# Reading a minibinder interface on a transposase domain

The starting design is an 80-residue helical minibinder against an IS204/IS1001/IS1096/IS1165 transposase zinc-finger domain-containing protein from Actinomycetota. Every structure and binding outcome here is a computer prediction, with nothing measured.

Target: MRATSLVKQMLALRSVTVIEVLVRPHELLIKLRLTRSRLVCPKCSYTTRSCYDTRTLDSRWRHLDIGTHQTWLSCQLRRLRCPTHGVITEAVPFARPVGESRFTRDFEHLVAWACAKMDKTTVTKLLRVAWRTVGTICERVVTPRARSQPS

Starting binder: QKLSDEEKFEQAEEQIKLFVELMKELGTDADEFEKEVLEALKRYKKTGNEKAFLDYLVRMMIKMGGYFLLFIKQILKILQ

Computed backbone of the complex, before any changes:
């Protein structure tokens, strides 16, 4: 499949393998597998090779568009038992901890870049995200962690 | 140092060609896109005017409907 090979080259994501690229009329679904055997706690530096279990359903994130296709990353994740945080889903290198954002880090960084270059209305049209989502992403990307409490 | 200026332009050119191949594989006409982006990159290489190139990328996103976001991110990564 030539599309799969080209997508692998374009993504340039670290620590993942592209398993499959599903092409649909308006979206690309890219199935990934983490290449590392060690699970990483998303809340601290703890790592382990011991898998508590494997989640049945894939986690999904919106990634940057390719032509007329919206791009989604899909990955089956495992859980680990963190001494401090209990049973928790492993971190991934390309996104925030599961549940914190439906967007990849690259998507969020491009939104922030675009907000610095053009008005917010234009950003919502180009990235196909709601006005409030753009605002939330921009605050999240540029705000220091010490400002995690909204004003 | 990571990449020289010449290496950055070479990698950007390779990235453009890779994205064009992907667009064609997905059934999207990429000929005008390729021509315009390569011309813009040539102007940047000749003049050193990064701002003009970035402004062109923004205008291209608006003109083409914003569907080249992954490409834009990869180009920005190479040239920074």

The binder's helix 1 lies against the target's N-terminal helix. Helices 3 and 4 reach a greasy patch around target L110, W113 and L126, while binder Y67, L69 and L70 make backbone hydrogen bonds to the target loop at D65 and G67. Each variant is compared with the parent, the best design so far.

## Helix 3 and the loop after it

F to M at position 68 is computed to be unfavorable. Binder F68 only grazes target D65 and G67, yet the methionine variant cannot be placed reliably on the target. The ring may help shape the binder's own loop. The parent keeps it.

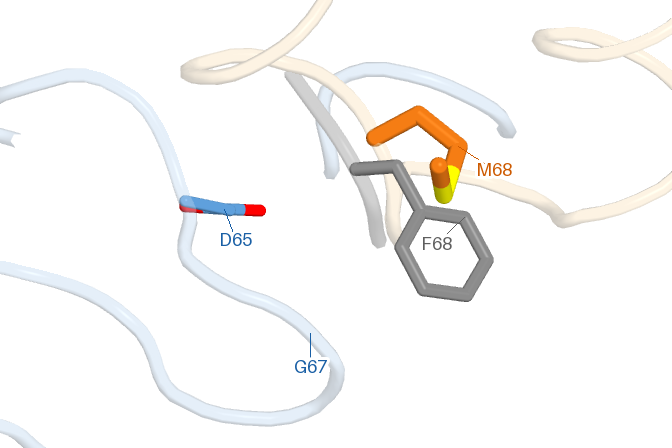
F to M at position 68 near target D65 and G67, with the old side chain gray, the new one orange and target residues blue. Dashes in these pictures mark polar contacts in a single prediction; the text counts only contacts that most of the models share.

L to R at position 54 also computes as unfavorable and is dropped. The leucine has no consistent target contact, and arginine leaves the binding mode uncertain. Contacts don't explain this, though a charge could disturb the binder's own packing.

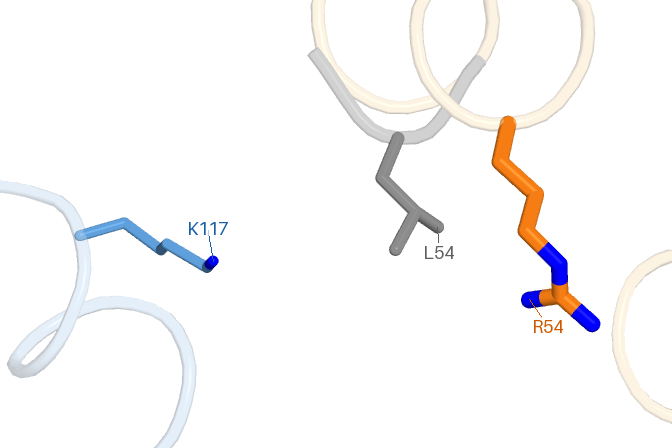
L to R at position 54, with target K117.

For G to V at position 65, the prediction is unfavorable. The loop glycine just brushes target L126, and with valine no dependable complex emerges. Glycine can take backbone angles that valine resists, which this turn may need, so it stays.

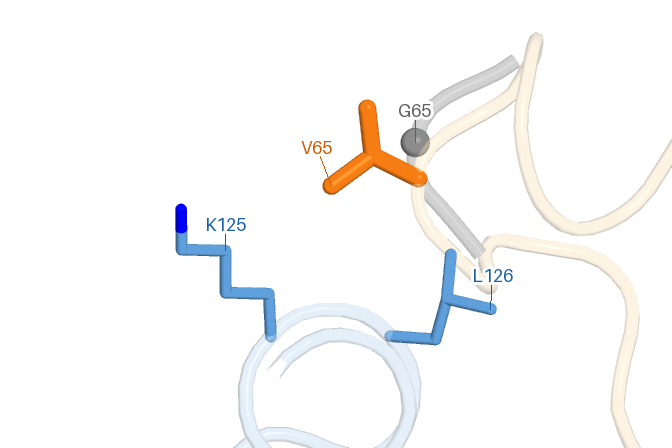
G to V at position 65, with target K125 and L126.

## Where the loop enters helix 4

L to A at position 69 is computed to be favorable. The leucine touches target L64, D65, L110 and L127 and makes a backbone hydrogen bond to D65. Alanine keeps only L64, while binder I62 gains target M118. A smaller side chain may let the binder settle more comfortably. This becomes the parent.

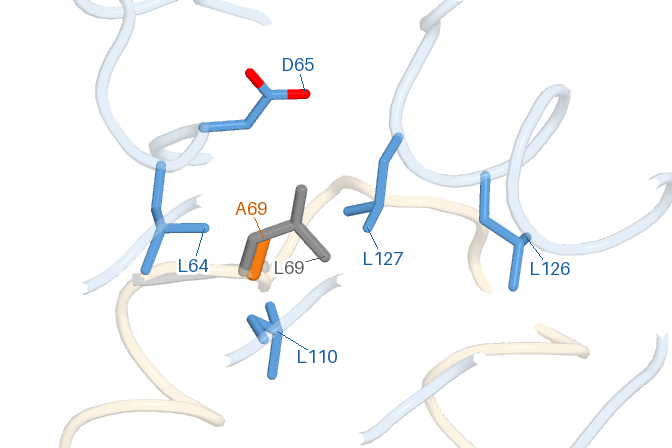
L to A at position 69, with target L64, D65, L110, L126 and L127.

Y to H at position 67 comes out about neutral and is not kept. Both rings rest on target G67 and T68, with the same backbone hydrogen bond to G67, so tyrosine itself seems dispensable. Binder E25 loses target A3.

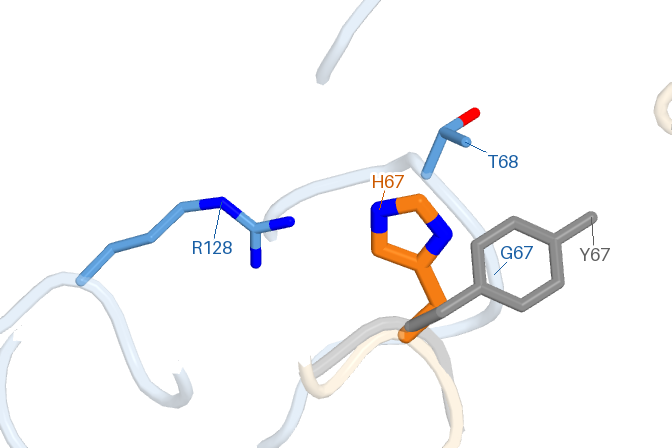
Y to H at position 67, with target G67, T68 and R128.

Combining Y to H at position 67 with A to V at position 69 is computed to be strongly unfavorable, with no trustworthy placement. Since histidine alone is tolerated, suspicion falls on valine. Its branch close to the backbone may fit badly where alanine meets target L64. The parent stands.

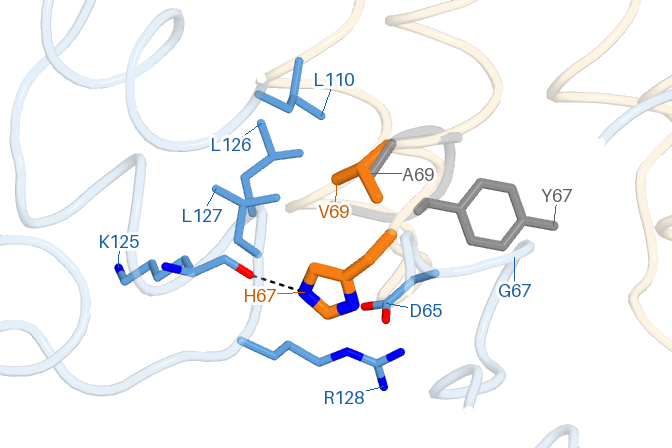
Y to H at position 67 and A to V at position 69, with target D65, G67, L110 and K125 through R128.

G to K at position 66 makes little predicted difference. Glycine skims target D65 and L126, whereas lysine skims G67 and T68. Binder V58 trades target W113 and K117 for L126, binder Y67 gains K125 and L126, and binder I62 loses M118. The shifts apparently cancel, and glycine stays.

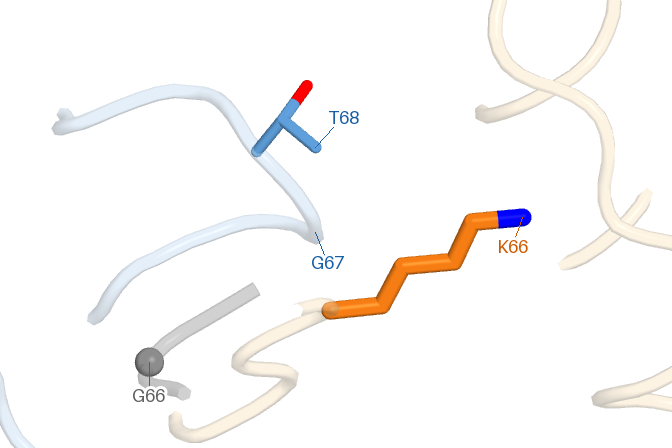
G to K at position 66 near target G67 and T68, with the old binder laid onto the new pose.

## Helix 4 and its neighbors

Q to M at position 74 is computed to be unfavorable. Glutamine hydrogen-bonds to the backbone of target M10 and L11, while methionine can only lean on M10. Contacts also shift along helix 3, and binder K73 gains a salt bridge to target D106. The lost hydrogen bonding is the likely cost, and the edit is discarded.

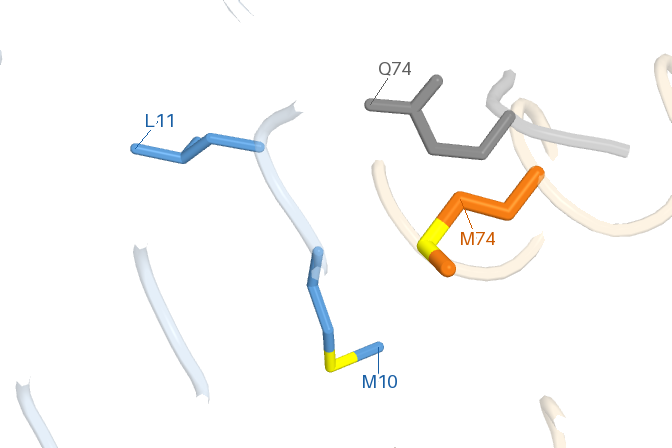
Q to M at position 74, with target M10 and L11.

L to Q at position 18 plus M to K at position 61 gives a strongly unfavorable prediction. In the parent, L18 covers target Q9 and M10, and M61 nestles among target L110, W113, L126 and L127. The variant finds no convincing fit and is dropped. Burying a charge among those hydrophobic residues looks costly, but either edit could be responsible.

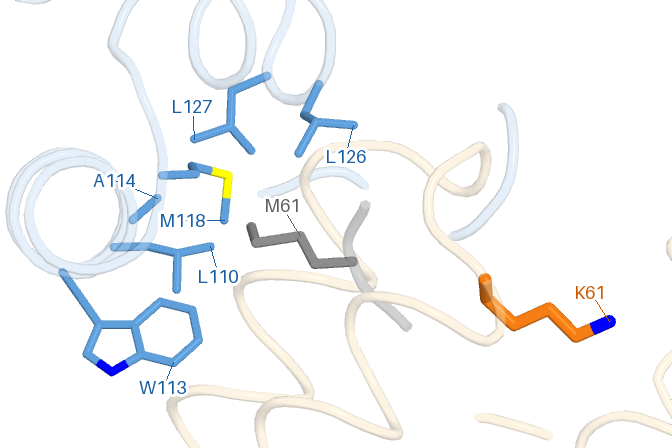
M to K at position 61 with target L110, W113, A114, M118, L126 and L127, the variant laid onto the parent's pose.

K to I at position 73 with L to I at position 76 is likewise computed to be highly unfavorable. K73 lies against target L64 and D106, and L76 against W113, but the variant's placement is uncertain. The pair removes a charge beside an aspartate and adds branching that helices tolerate less well. These effects cannot be separated, and neither edit is kept.

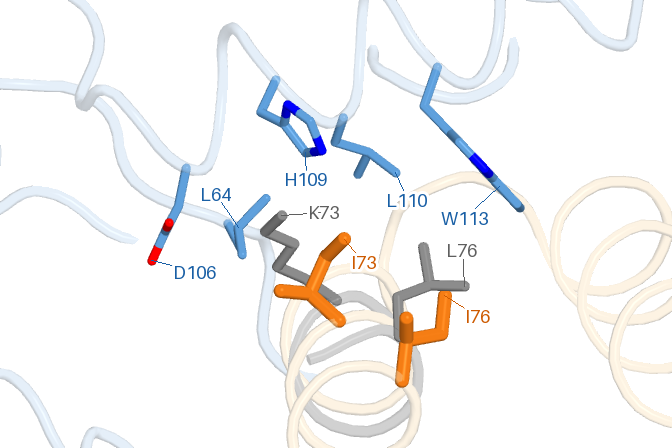
K to I at position 73 and L to I at position 76, with target L64, D106, H109, L110 and W113.

## The target loop and N-terminal helix

Y to K at position 67 is computed to be favorable. Lysine preserves the backbone hydrogen bond and packing with target G67 but gives up T68, and binder L18 loses target M10. These contacts don't explain the gain, though they fit the idea that the backbone does the main work here. The variant becomes the parent.

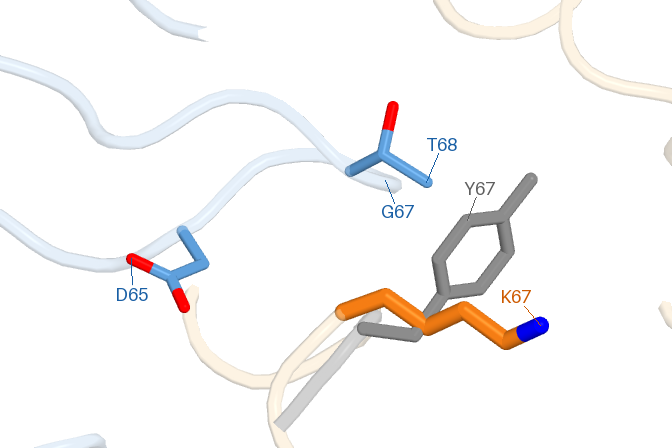
Y to K at position 67, with target D65, G67 and T68.

Q to E at position 15 together with L to M at position 18 computes as unfavorable. E15 presses on target M10, which glutamine hardly reaches, and M18 adds M10 to leucine's contact with Q9. Meanwhile binder L22 and F71 lose M10, although L22 gains target A3. The newcomers may displace better partners, and the parent is retained.

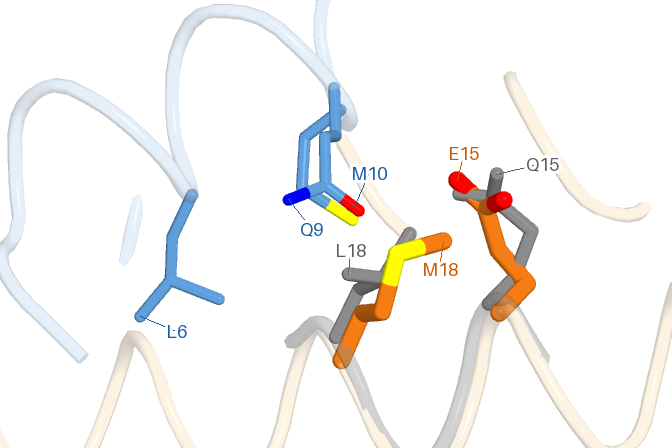
Q to E at position 15 and L to M at position 18, with target L6, Q9 and M10.

With L to I at position 70, predicted binding is essentially unchanged. Isoleucine keeps target M10, L64, I66 and the backbone hydrogen bond to D65, losing H63. Binder L18 and M23 gain contacts as F19 and F71 lose some. Either isomer seems to suit this hydrophobic spot, and the parent stays.

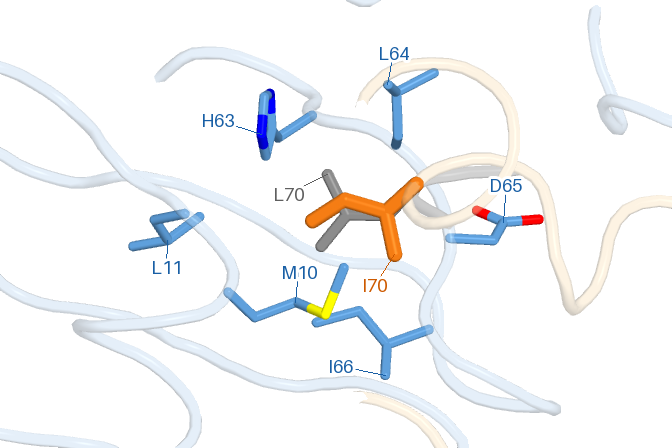
L to I at position 70, with target M10, L11 and H63 through I66.

L to A at position 22 paired with Q to Y at position 74 is computed to be very unfavorable. Alanine retains target L6 and M10 but falls short of V7 and I66. Tyrosine lies on target L11 and A12 and hydrogen-bonds to the L11 backbone, losing glutamine's bond to M10. Both losses plausibly contribute, and the pair is dropped.

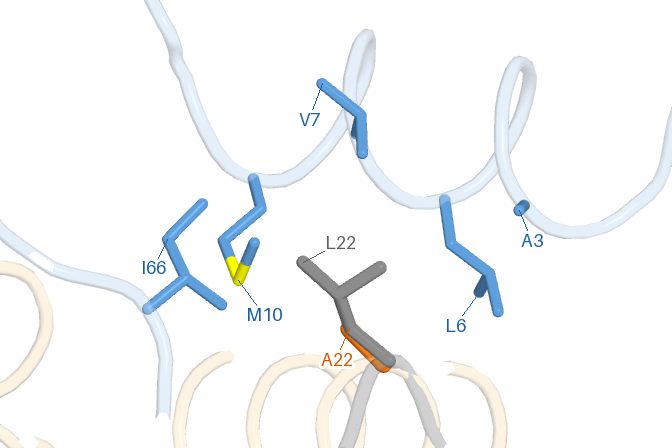
L to A at position 22, with target A3, L6, V7, M10 and I66.

T to H at position 28 is neutral in the calculation and is not adopted. Threonine scarcely meets target T68, while histidine lies along G67, T68 and H69 and hydrogen-bonds to H69. Binder M23 also gains target I66 and G67. Extra contact at this edge appears to buy little.

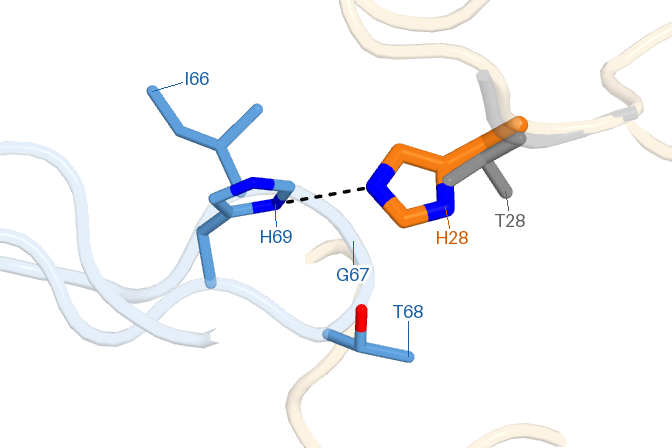
T to H at position 28, with target I66, G67, T68 and H69.

## Charged edges and the hydrophobic center

E to M at position 21 with K to L at position 73 is computed to be unfavorable. Methionine still touches target L6 but forfeits glutamate's salt bridge to R2. Leucine meets target L64 and D106 as lysine does, without a charge to complement the aspartate. Poorer charge pairing at either site could explain it. The parent keeps both charges.

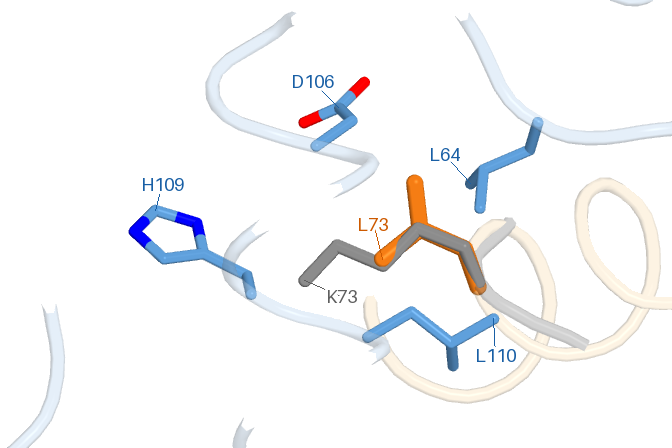
K to L at position 73, with target L64, D106, H109 and L110.

V to A at position 58 alongside L to I at position 70 yields a favorable prediction, and both are kept. Alanine touches target W113 and K117 just as valine does. Isoleucine holds target M10, L64 and I66 but loses H63 and the backbone bond to D65. Binder L18 and M23 gain contacts, while F19, M61 and G66 lose some. Because isoleucine alone is neutral, the gain probably comes from alanine or the combination, perhaps through an easier fit against W113.

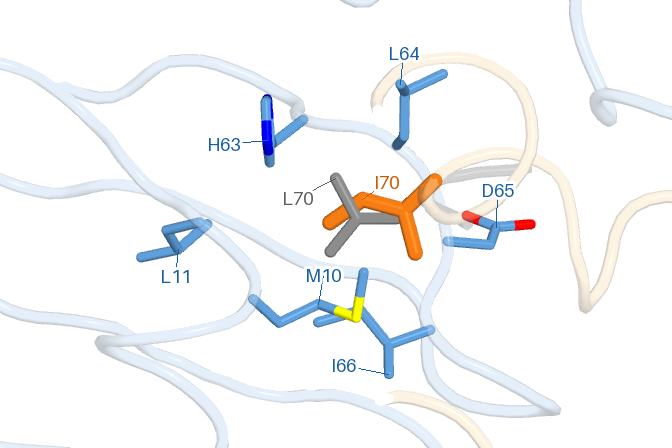
L to I at position 70, with target M10, L11 and H63 through I66.

## What this target wants

The best design carries A58, K67, A69 and I70. It is computed to be far more favorable than the start, with a confidently modelled interface.

Final binder: QKLSDEEKFEQAEEQIKLFVELMKELGTDADEFEKEVLEALKRYKKTGNEKAFLDYLARMMIKMGGKFAIFIKQILKILQ

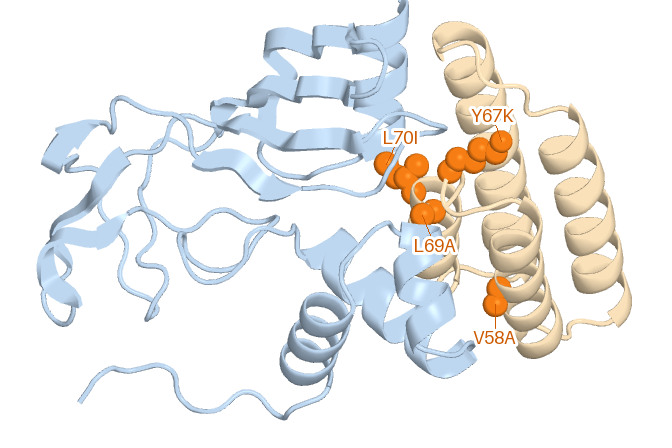
The whole final complex, with the target pale blue, the binder pale orange and side chains that differ from the start as orange spheres.

The predictions favor hydrophobic coverage of two patches. Binder L18, F19, L22 and I70 gather around target M10, with L22 and I70 also reaching I66. Binder A58, M61, I62, I72 and L76 cover the surface formed by target L110, W113, M118 and L126. Bigger is not always better: alanine is preferred at 69 and, at least alongside I70, at 58.

The favored polar groups are glutamine at 74 for the backbone of target M10 and L11, and lysine at 67, whose backbone pairs with target G67. The final model also has salt bridges from binder E21 and E25 to target R2, D55 to target K117, and K77 to target D106, though none is tested alone.

The predictions argue for keeping binder L54, G65 and F68 despite their minimal target contact, and against valine at 69. On the weaker evidence of paired edits, they also discourage a charge at 61, shrinking L22, and replacing E21 or K73 with hydrophobic residues.